Antibody Fv variants against a DUF2218 domain-containing protein

The target is a DUF2218 domain-containing protein from Alphaproteobacteria: MTETLTYQTGTFTTDHASKYLQQLCKHFAHKIEVEYDPSSARMALPTGPATLAADGDRLTARISGADDAALDRARHIIDDHLKRFAHRENFEAMDWQAA

The starting Fv, numbered sequentially along its heavy (H:) and light (L:) chains, is: VH: EVQLVQSGAEVKKPGASVKVSCKASGYTFTDYAMHWVRQAPGQGLEWIGGIKPYFDVPFYRRKFQGRVTMTADTSTSTVYMELSSLRSEDTAVYYCARNYTRKGFTLGYWGQGTLVTVSS VL: DVQVTQSPSSLSASVGDRVTITCRSSQSVSPFGFKKRVSWYLHKPGKAPQLLIYENSKRASGVPDRFSGSGSGTDFTLTISSLQPEDFATYYCQQYLANNITFGQGTKVEIK

Modelled complex:
Amino acid sequence: MTETLTYQTGTFTTDHASKYLQQLCKHFAHKIEVEYDPSSARMALPTGPATLAADGDRLTARISGADDAALDRARHIIDDHLKRFAHRENFEAMDWQAA
Amino acid sequence: EVQLVQSGAEVKKPGASVKVSCKASGYTFTDYAMHWVRQAPGQGLEWIGGIKPYFDVPFYRRKFQGRVTMTADTSTSTVYMELSSLRSEDTAVYYCARNYTRKGFTLGYWGQGTLVTVSS
Amino acid sequence: DVQVTQSPSSLSASVGDRVTITCRSSQSVSPFGFKKRVSWYLHKPGKAPQLLIYENSKRASGVPDRFSGSGSGTDFTLTISSLQPEDFATYYCQQYLANNITFGQGTKVEIK
């Protein structure tokens, strides 16, 4: 049972998917390892690695963690920052699905 | 000047717990991860885990998962490591160490070390 | 866990010698595509470890020019171009891939 990770995927429908992806990445790039372009990203969150994708009007986040507590923290990290960037759209949380 | 000052030596019996503190100064506490590394007598360096205070998220070496808890108190700029169910092989010098850079996992600044002795 | 092996485990050398220590990983790539990063430390008895090299080849502040790091993929090297008496120590490589951190077992350098 070594480095087994569990996953969740969140989605957010928005005309600004690429903009929010890049805002998240620019913010986190000062704190963790991040690589991104306008449509995709990977981030070394302390809870576990995460990826982002912007495809048309859809922003997708795939998070990972060793347990449900790590996944809960990762959801809050993503959601709290998106609340700030997407406040004009009344964003509350991504639509998180179990993997 | 970056300074990491650890709590003093501890002597414990098998089965007990120990909590070691590491008080940081000289930098913005939430900007850098803090790690814990130990060295048992005659052994090499062993990474235990760390915490990123900005995220308030610990991360542990799998060997220690379930026995270790790392916390950060931003109001006092102090990190703690608690190791439970102690065994004689946990006898070691325990170091806290801060990331050298904001986002890597390289240990640039080290505390003075805390000797933890586990004996019957 | 990434397994890391240093070579040699120990060596004896004279002042002025060129010393090379290698660090080899059992795994080469993160499943998420993050690059491996290697750091090198010097550790003397009774003292805290000291960072020498980070991000494969960058010298930490205050580290003399005789220390250099190189390598990529699974194989990394610390070189001491001209060994000095104060370089008697145990040297550790440390690798990380995102959230996975491992020290090598150490290389003891003894001055003849």
């Amino acid at each position: 049972m070594t480095e087994t990770l569990t996953y969740q995927t969140g989605t957010f429908t928005t005309d600004h998917a690429s903009k929010y992806l890049q805002q998240l990445c620019k913010h986190f790039a000062h704190k963790i390892e991040v690589e991104y372009d306008p449509s995709s990203a990977r981030m070394a969150l302390p809870t576990g690695p995460a990826t982002l994708a912007a495809d048309g009007d859809r922003l997708t986040a795939r998070i990972s963690g060793a347990d449900d507590a790590a996944l809960d923290r990762a959801r809050h990290i993503i959601d709290d920052h998106l609340k700030r960037f997407a406040h004009r759209e009344n964003f509350e949380a991504m639509d998180w699905q179990a993997a | 000047e970056v300074q990491l000052v650890q709590s003093g030596a501890e002597v414990k019996k098998p089965g007990a717990s120990v909590k070691v503190s590491c008080k940081a100064s000289g930098y913005t506490f939430t900007d850098y991860a803090m790690h814990w590394v130990r060295q048992a007598p005659g052994q090499g360096l062993e990474w235990i885990g760390g915490i990123k205070p900005y995220f308030d998220v610990p991360f542990y070496r799998r060997k220690f998962q379930g026995r270790v808890t790392m916390t950060a108190d931003t109001s006092t700029s102090t990190v703690y490591m608690e190791l439970s169910s102690l065994r004689s092989e946990d006898t070691a010098v325990y170091y806290c160490a801060r990331n050298y850079t904001r986002k890597g996992f390289t240990l640039g600044y080290w505390g003075q070390g805390t000797l933890v002795t586990v004996s019957s | 866990d990434v397994q890391v092996t240093q070579s040699p485990s120990s060596l004896s050398a004279s002042v002025g010698d060129r010393v090379t220590i290698t660090c080899r990983s059992s795994q080469s790539v993160s499943p998420f595509g993050f690059k491996k990063r290697v750091s090198w430390y010097l550790h003397k008895p009774g003292k805290a470890p000291q960072l020498l090299i980070y991000e494969n080849s960058k010298r930490a502040s205050g580290v003399p020019d005789r220390f250099s790091g190189s390598g990529s993929g699974t194989d990394f090297t610390l070189t001491i171009s001209s060994l000095q008496p104060e370089d008697f120590a145990t040297y550790y490589c440390q690798q990380y891939l995102a959230n996975n951190i491992t020290f090598g077992q150490g290389t003891k350098v003894e001055i003849k």

All structures and outcomes here are computed predictions, untested by experiment.

The first step, H:Val57Leu/L:Phe32Tyr, scores below the starting design. H:Val57 rests against target Pro46, Thr47 and Arg73, while L:Phe32 covers target Leu5, Tyr7 and Pro49 and hydrogen-bonds through its backbone to Arg42. Both replacements add bulk and may crowd these patches, but the variant has no reliable pose and their effects cannot be separated.

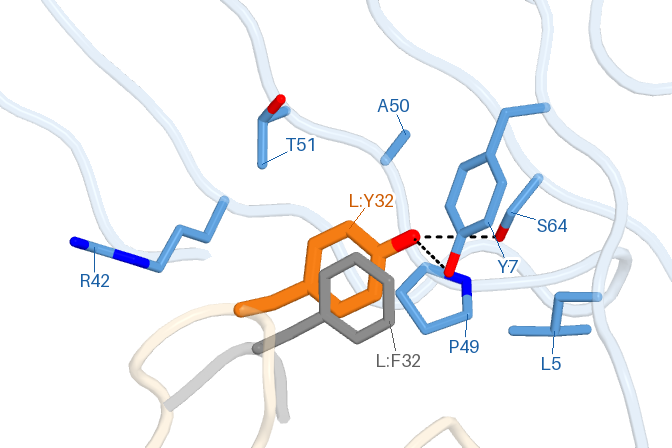
L:Phe32Tyr, with the old side chain gray, the new one orange, and target residues including Leu5, Tyr7, Arg42 and Pro49 blue. The close-ups each come from a single predicted structure, whose polar contacts are dashed; the discussion ignores those that don't recur across predictions.

H:Tyr54Arg/H:Phe55Ile is predicted to be very harmful. In CDR-H2, the tyrosine hydrogen-bonds to target His27 and His81 and leans on Lys31, and the phenylalanine sits among target Phe28, Ile32, Pro46 and Ile77. The variant cannot be placed with confidence, perhaps because both aromatic rings are gone.

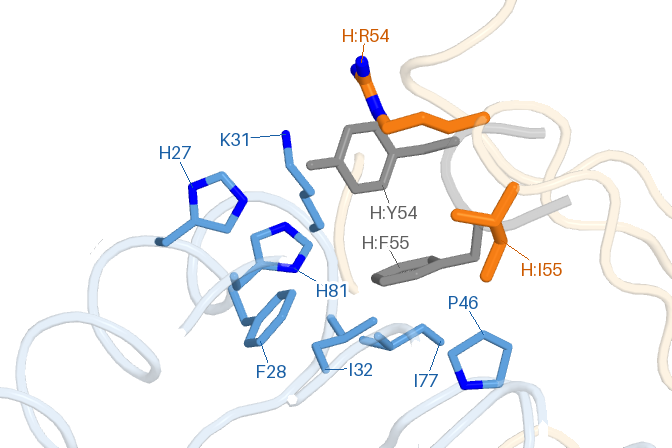
H:Tyr54Arg/H:Phe55Ile overlaid on the earlier pose, with target His27, Phe28, Ile32 and His81.

H:Asp56Phe is strongly disfavored by the calculation. The aspartate bonds to target Arg73 through its own backbone, which phenylalanine could also do, so that contact does not explain the result. A negative charge near the arginine may matter, though no dependable pose emerges to check this.

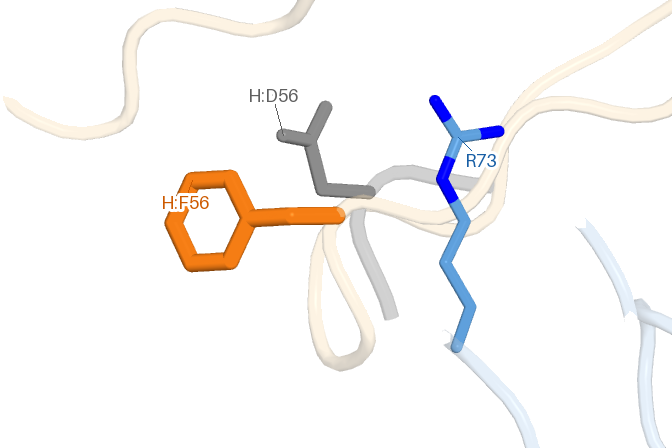
H:Asp56Phe beside target Arg73.

H:Tyr54Val scores far below the start, which is still the running best. The binding mode becomes uncertain. Valine is short and has no hydroxyl, so it presumably cannot bridge target His27 and His81 as tyrosine does.

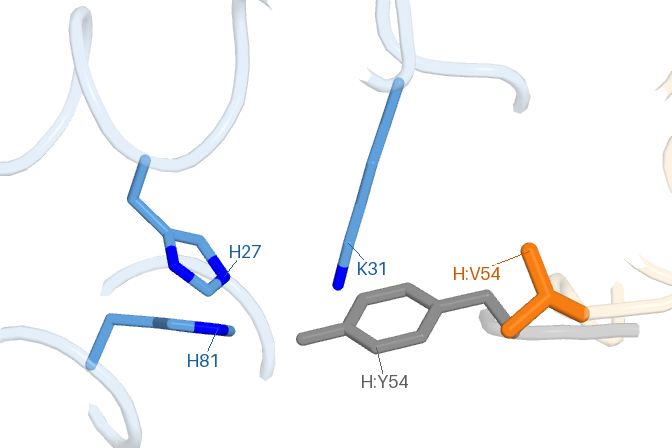
H:Tyr54Val with target His27, Lys31 and His81.

H:Lys103Ser/L:Asn100Leu underperforms badly in silico. The CDR-H3 lysine hydrogen-bonds to the backbone of target Ala29 and lies against Ile32, whereas the CDR-L3 asparagine only grazes target Glu3. The new complex is too uncertain to interpret, and this step cannot assign the loss to either replacement.

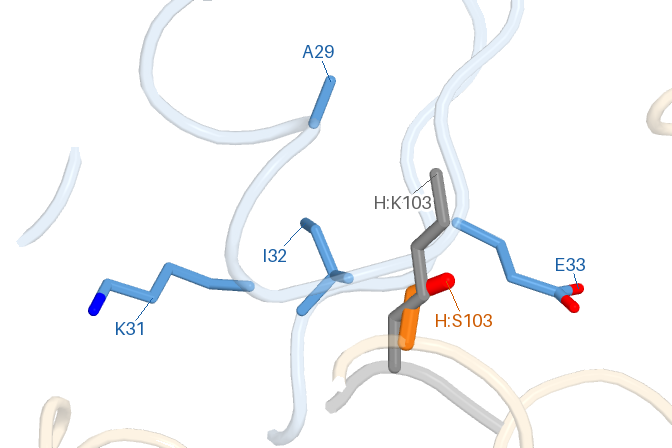
H:Lys103Ser with target Ala29, Lys31, Ile32 and Glu33.

H:Tyr54Asp is predicted to weaken binding greatly and yields no trustworthy pose. Aspartate can hydrogen-bond to histidines, but it probably lacks the reach here, and it offers no ring to lay against target Lys31.

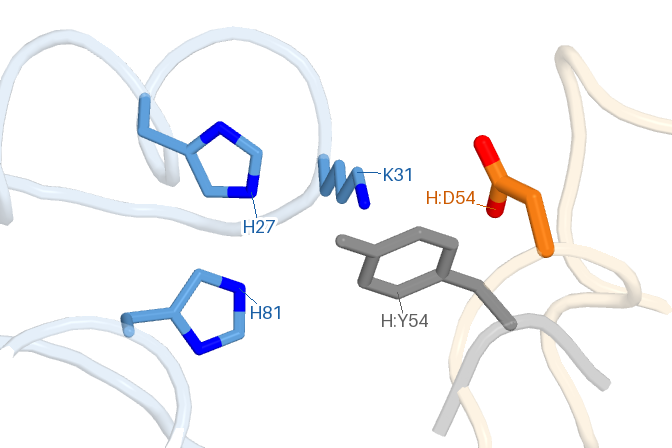
H:Tyr54Asp near target His27, Lys31 and His81.

L:Phe34Tyr is disfavored by the calculation. This CDR-L1 ring lies across target Glu33, Arg42, Met43 and Ala44. An added hydroxyl may be hard to accommodate there, although the variant's own contacts are unresolved.

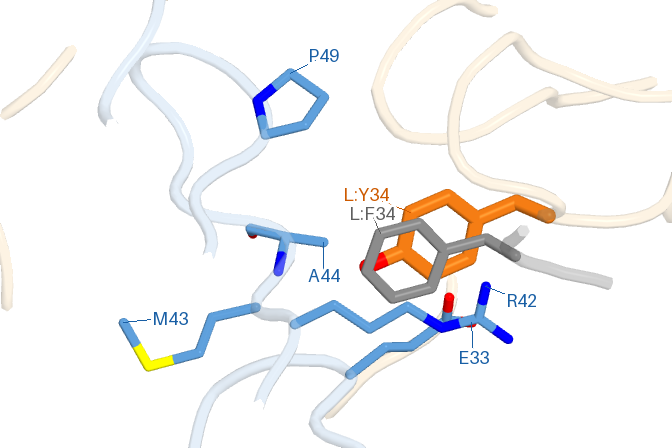
L:Phe34Tyr with target Glu33, Arg42, Met43 and Ala44.

H:Tyr54Trp scores far below the running best, with no settled placement on the target. Aromatic character alone is apparently insufficient: the bulkier indole likely cannot present a polar group to target His27 and His81 as tyrosine does.

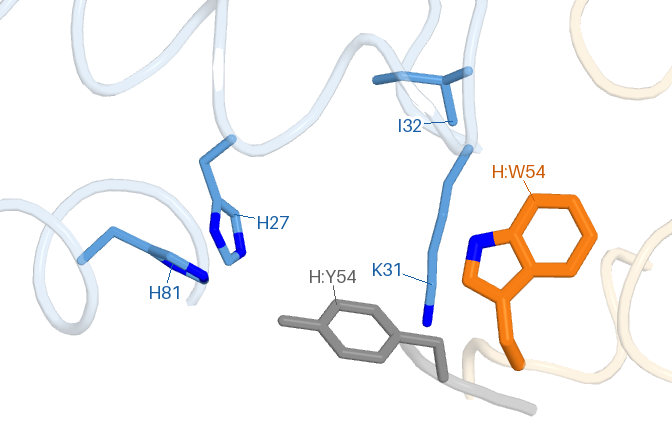
H:Tyr54Trp among target His27, Lys31, Ile32 and His81.

H:Lys103Thr is predicted to be harmless, scoring about level with the running best, and is not carried forward. Threonine gives up the bond to target Ala29 but touches Lys31 and Ile32, suggesting that the bond is dispensable. CDR-L1 also adjusts: L:Phe32 trades target Tyr7 and Pro49 for packing against Arg42, and target Glu33 loses L:Phe34 while gaining a salt bridge with L:Lys35.

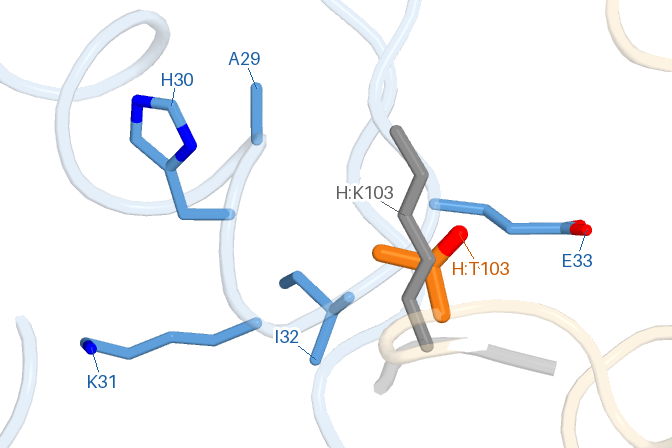
H:Lys103Thr along target Ala29 to Glu33.

H:Phe55Pro is predicted to be very harmful, and the pose is no longer reliable. Proline cannot fill the hydrophobic patch around target Phe28, Ile32 and Ile77 as a phenyl ring does, and its constrained backbone may also distort CDR-H2.

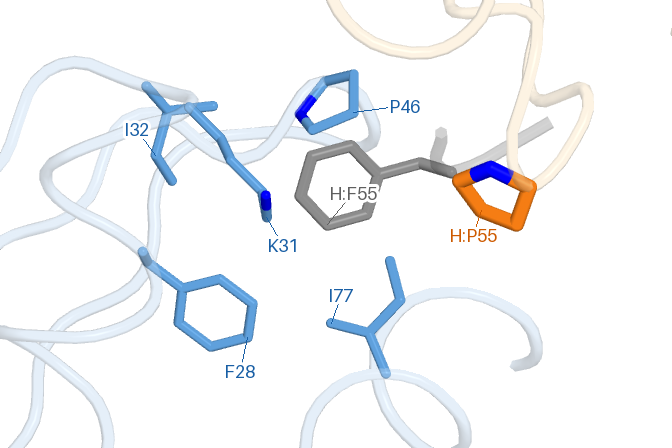
H:Phe55Pro overlaid on the earlier pose, with target Phe28, Ile32, Pro46 and Ile77.

L:Gly33Ala underperforms by a wide margin in silico. The glycine backbone hydrogen-bonds to target Arg42, while the alanine variant has no well-defined binding mode. This part of CDR-L1 may need a conformation that glycine adopts most easily.

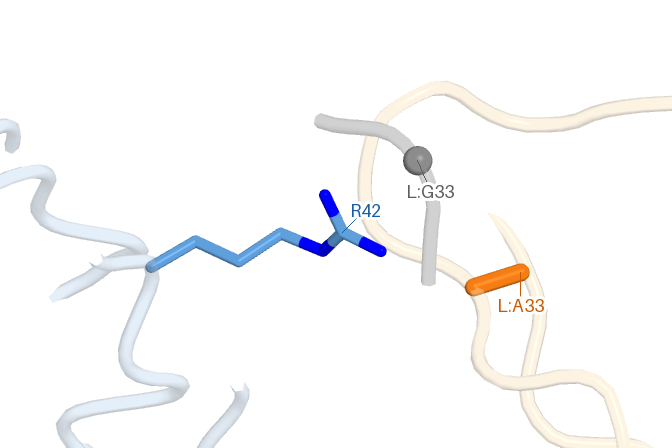
L:Gly33Ala overlaid on the earlier pose, beside target Arg42.

L:Ala98Leu is predicted to strengthen binding and becomes the running best. The CDR-L3 alanine merely brushes target Ala44, but leucine reaches Pro49, whose nonpolar ring plausibly suits a longer aliphatic partner. Elsewhere, L:Asn99 gains a hydrogen bond to the backbone of target Pro46, and H:Phe59 loses contact with that proline.

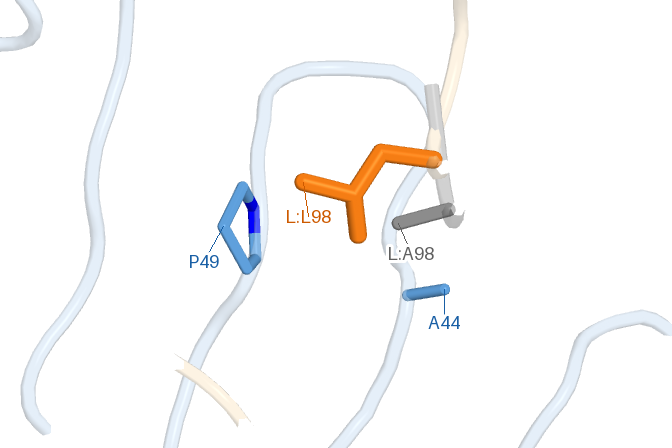
L:Ala98Leu with target Ala44 and Pro49.

H:Phe105Leu scores above the running best and is kept alongside L:Leu98. Neither side chain at this CDR-H3 position touches the target consistently, and the bond from L:Asn99 to target Pro46 disappears. The contacts do not explain the gain.

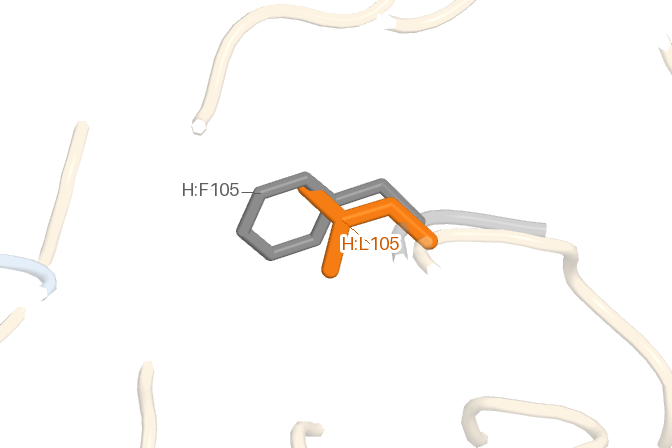
H:Phe105Leu, with no target residue near enough to draw.

L:Gly33Leu is predicted to be harmful and is dropped. In the running best the glycine only skims target Arg42, and leucine finds no steady partner. Neighboring L:Phe32 loses its backbone bond to Arg42 and packs against it instead, while L:Tyr96 gains a hydrogen bond to target Glu33. As with alanine, a side chain here may disturb the loop's shape.

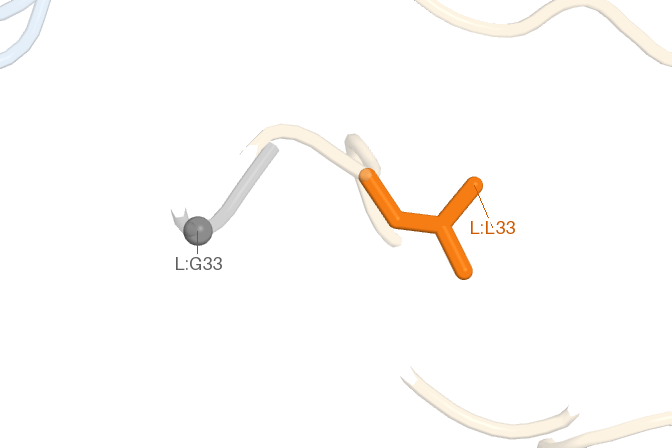
L:Gly33Leu with the old binder overlaid on the new pose and no target residue in range.

H:Lys103Ser/H:Leu107Pro outperforms the running best in silico, and both replacements are carried forward. Serine stays against target Ile32 but loses the Ala29 bond, and neither residue at H:107 has a lasting target contact. Proline might stiffen CDR-H3 usefully, but neither replacement is tested alone. The same serine scored poorly when paired with L:Asn100Leu, which suggests that its partner or the earlier background mattered there.

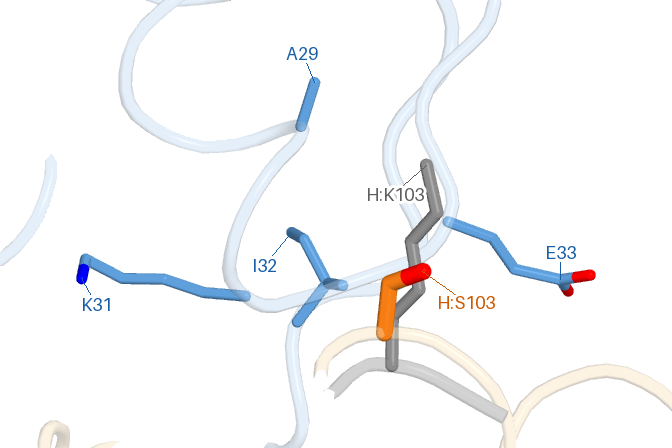
H:Lys103Ser next to target Ala29, Lys31, Ile32 and Glu33.

H:Val57Gln/L:Phe34Trp is strongly disfavored by the calculation. Glutamine keeps target Pro46 and Thr47 and hydrogen-bonds to Arg73, but tryptophan leaves the phenylalanine's patch to pack against and bond with target Glu35. L:Phe32 loses target Tyr7 and its Arg42 bond, and H:Lys52 loses its bond to the target Lys31 backbone, although L:Lys35 gains a salt bridge with Glu33. An oversized ring may be displacing CDR-L1, but the glutamine could contribute too.

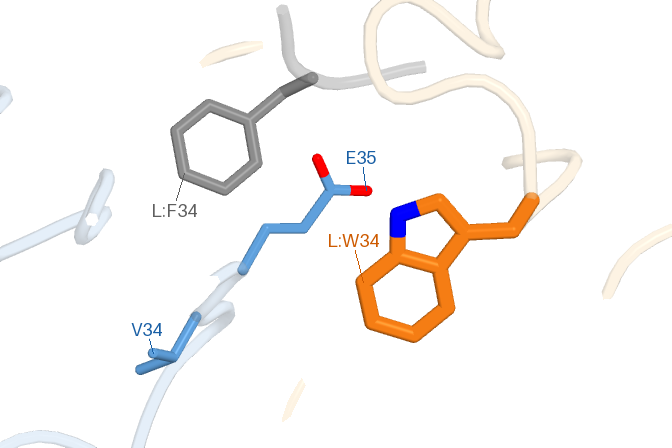
L:Phe34Trp with target Val34 and Glu35, the old binder overlaid on the new pose.

H:Arg102Ala/L:Asn99Leu is predicted to weaken binding sharply. Either residue at H:102 makes only glancing contact around target His30 and Lys31. At L:99, a hydrogen bond to the backbone of target Leu45 gives way to packing against Pro46, and L:Phe32 also loses target Tyr7. The missing bond is a plausible cause, though removing the arginine's charge may also count.

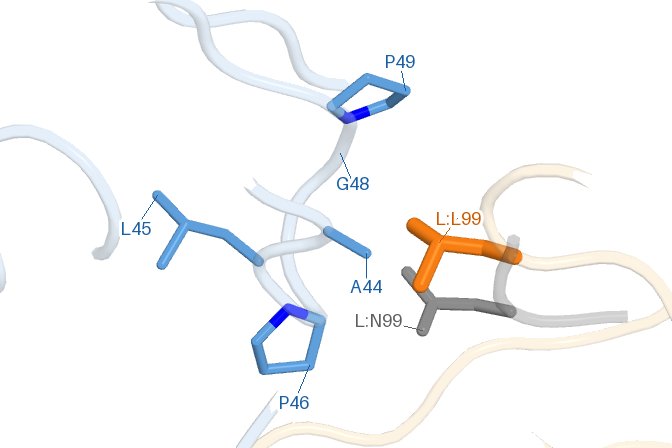
L:Asn99Leu with target Ala44, Leu45, Pro46 and Pro49.

H:Tyr54Leu scores far below the running best and gives no convincing pose. Leucine offers hydrophobic bulk but cannot hydrogen-bond to target His27 or His81. Together with the other replacements here, this suggests that the site needs both tyrosine's shape and its hydroxyl.

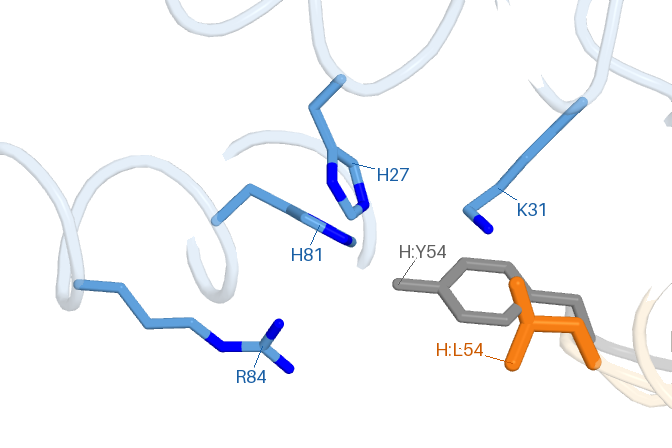
H:Tyr54Leu overlaid on the earlier pose, with target His27, Lys31, His81 and Arg84.

The best design overall carries H:Lys103Ser/H:Phe105Leu/H:Leu107Pro/L:Ala98Leu, scores far above the start and has a confidently predicted interface: VH: EVQLVQSGAEVKKPGASVKVSCKASGYTFTDYAMHWVRQAPGQGLEWIGGIKPYFDVPFYRRKFQGRVTMTADTSTSTVYMELSSLRSEDTAVYYCARNYTRSGLTPGYWGQGTLVTVSS VL: DVQVTQSPSSLSASVGDRVTITCRSSQSVSPFGFKKRVSWYLHKPGKAPQLLIYENSKRASGVPDRFSGSGSGTDFTLTISSLQPEDFATYYCQQYLLNNITFGQGTKVEIK

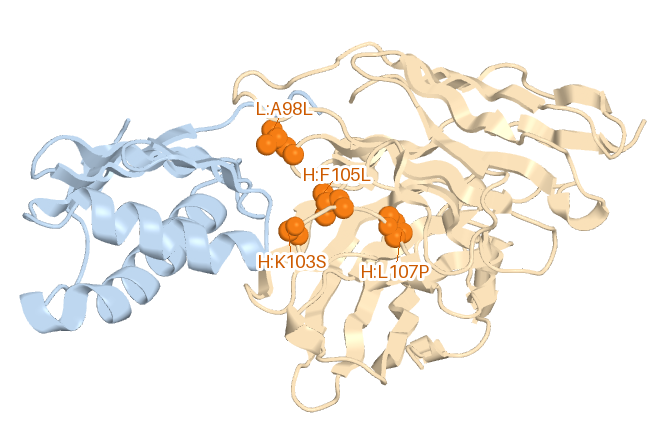
The final complex, with the target pale blue, the binder pale orange and side chains that differ from the start as orange spheres.

Against this target, the predictions favor tyrosine at H:54 for target His27 and His81, and phenylalanine at H:55 for the hydrophobic patch around Phe28, Ile32 and Ile77. On the light chain they favor phenylalanine at L:34 against target Arg42 to Ala44, glycine at L:33, and leucine at L:98 to reach target Pro49. The best design also retains the packing of H:Val57 and L:Phe32, the bonds from H:Lys52 and L:Asn99 to the target backbone, and a salt bridge from L:Arg37 to target Glu33, though none of these residues is varied alone.

CDR-H3 appears more adaptable: a small polar residue can serve at H:103, and leucine at H:105 and proline at H:107 (with H:Ser103) are favored without steady target contact. The calculations argue against replacing H:Tyr54, putting proline at H:55 or phenylalanine at H:56, adding a side chain at L:33, or enlarging L:Phe34.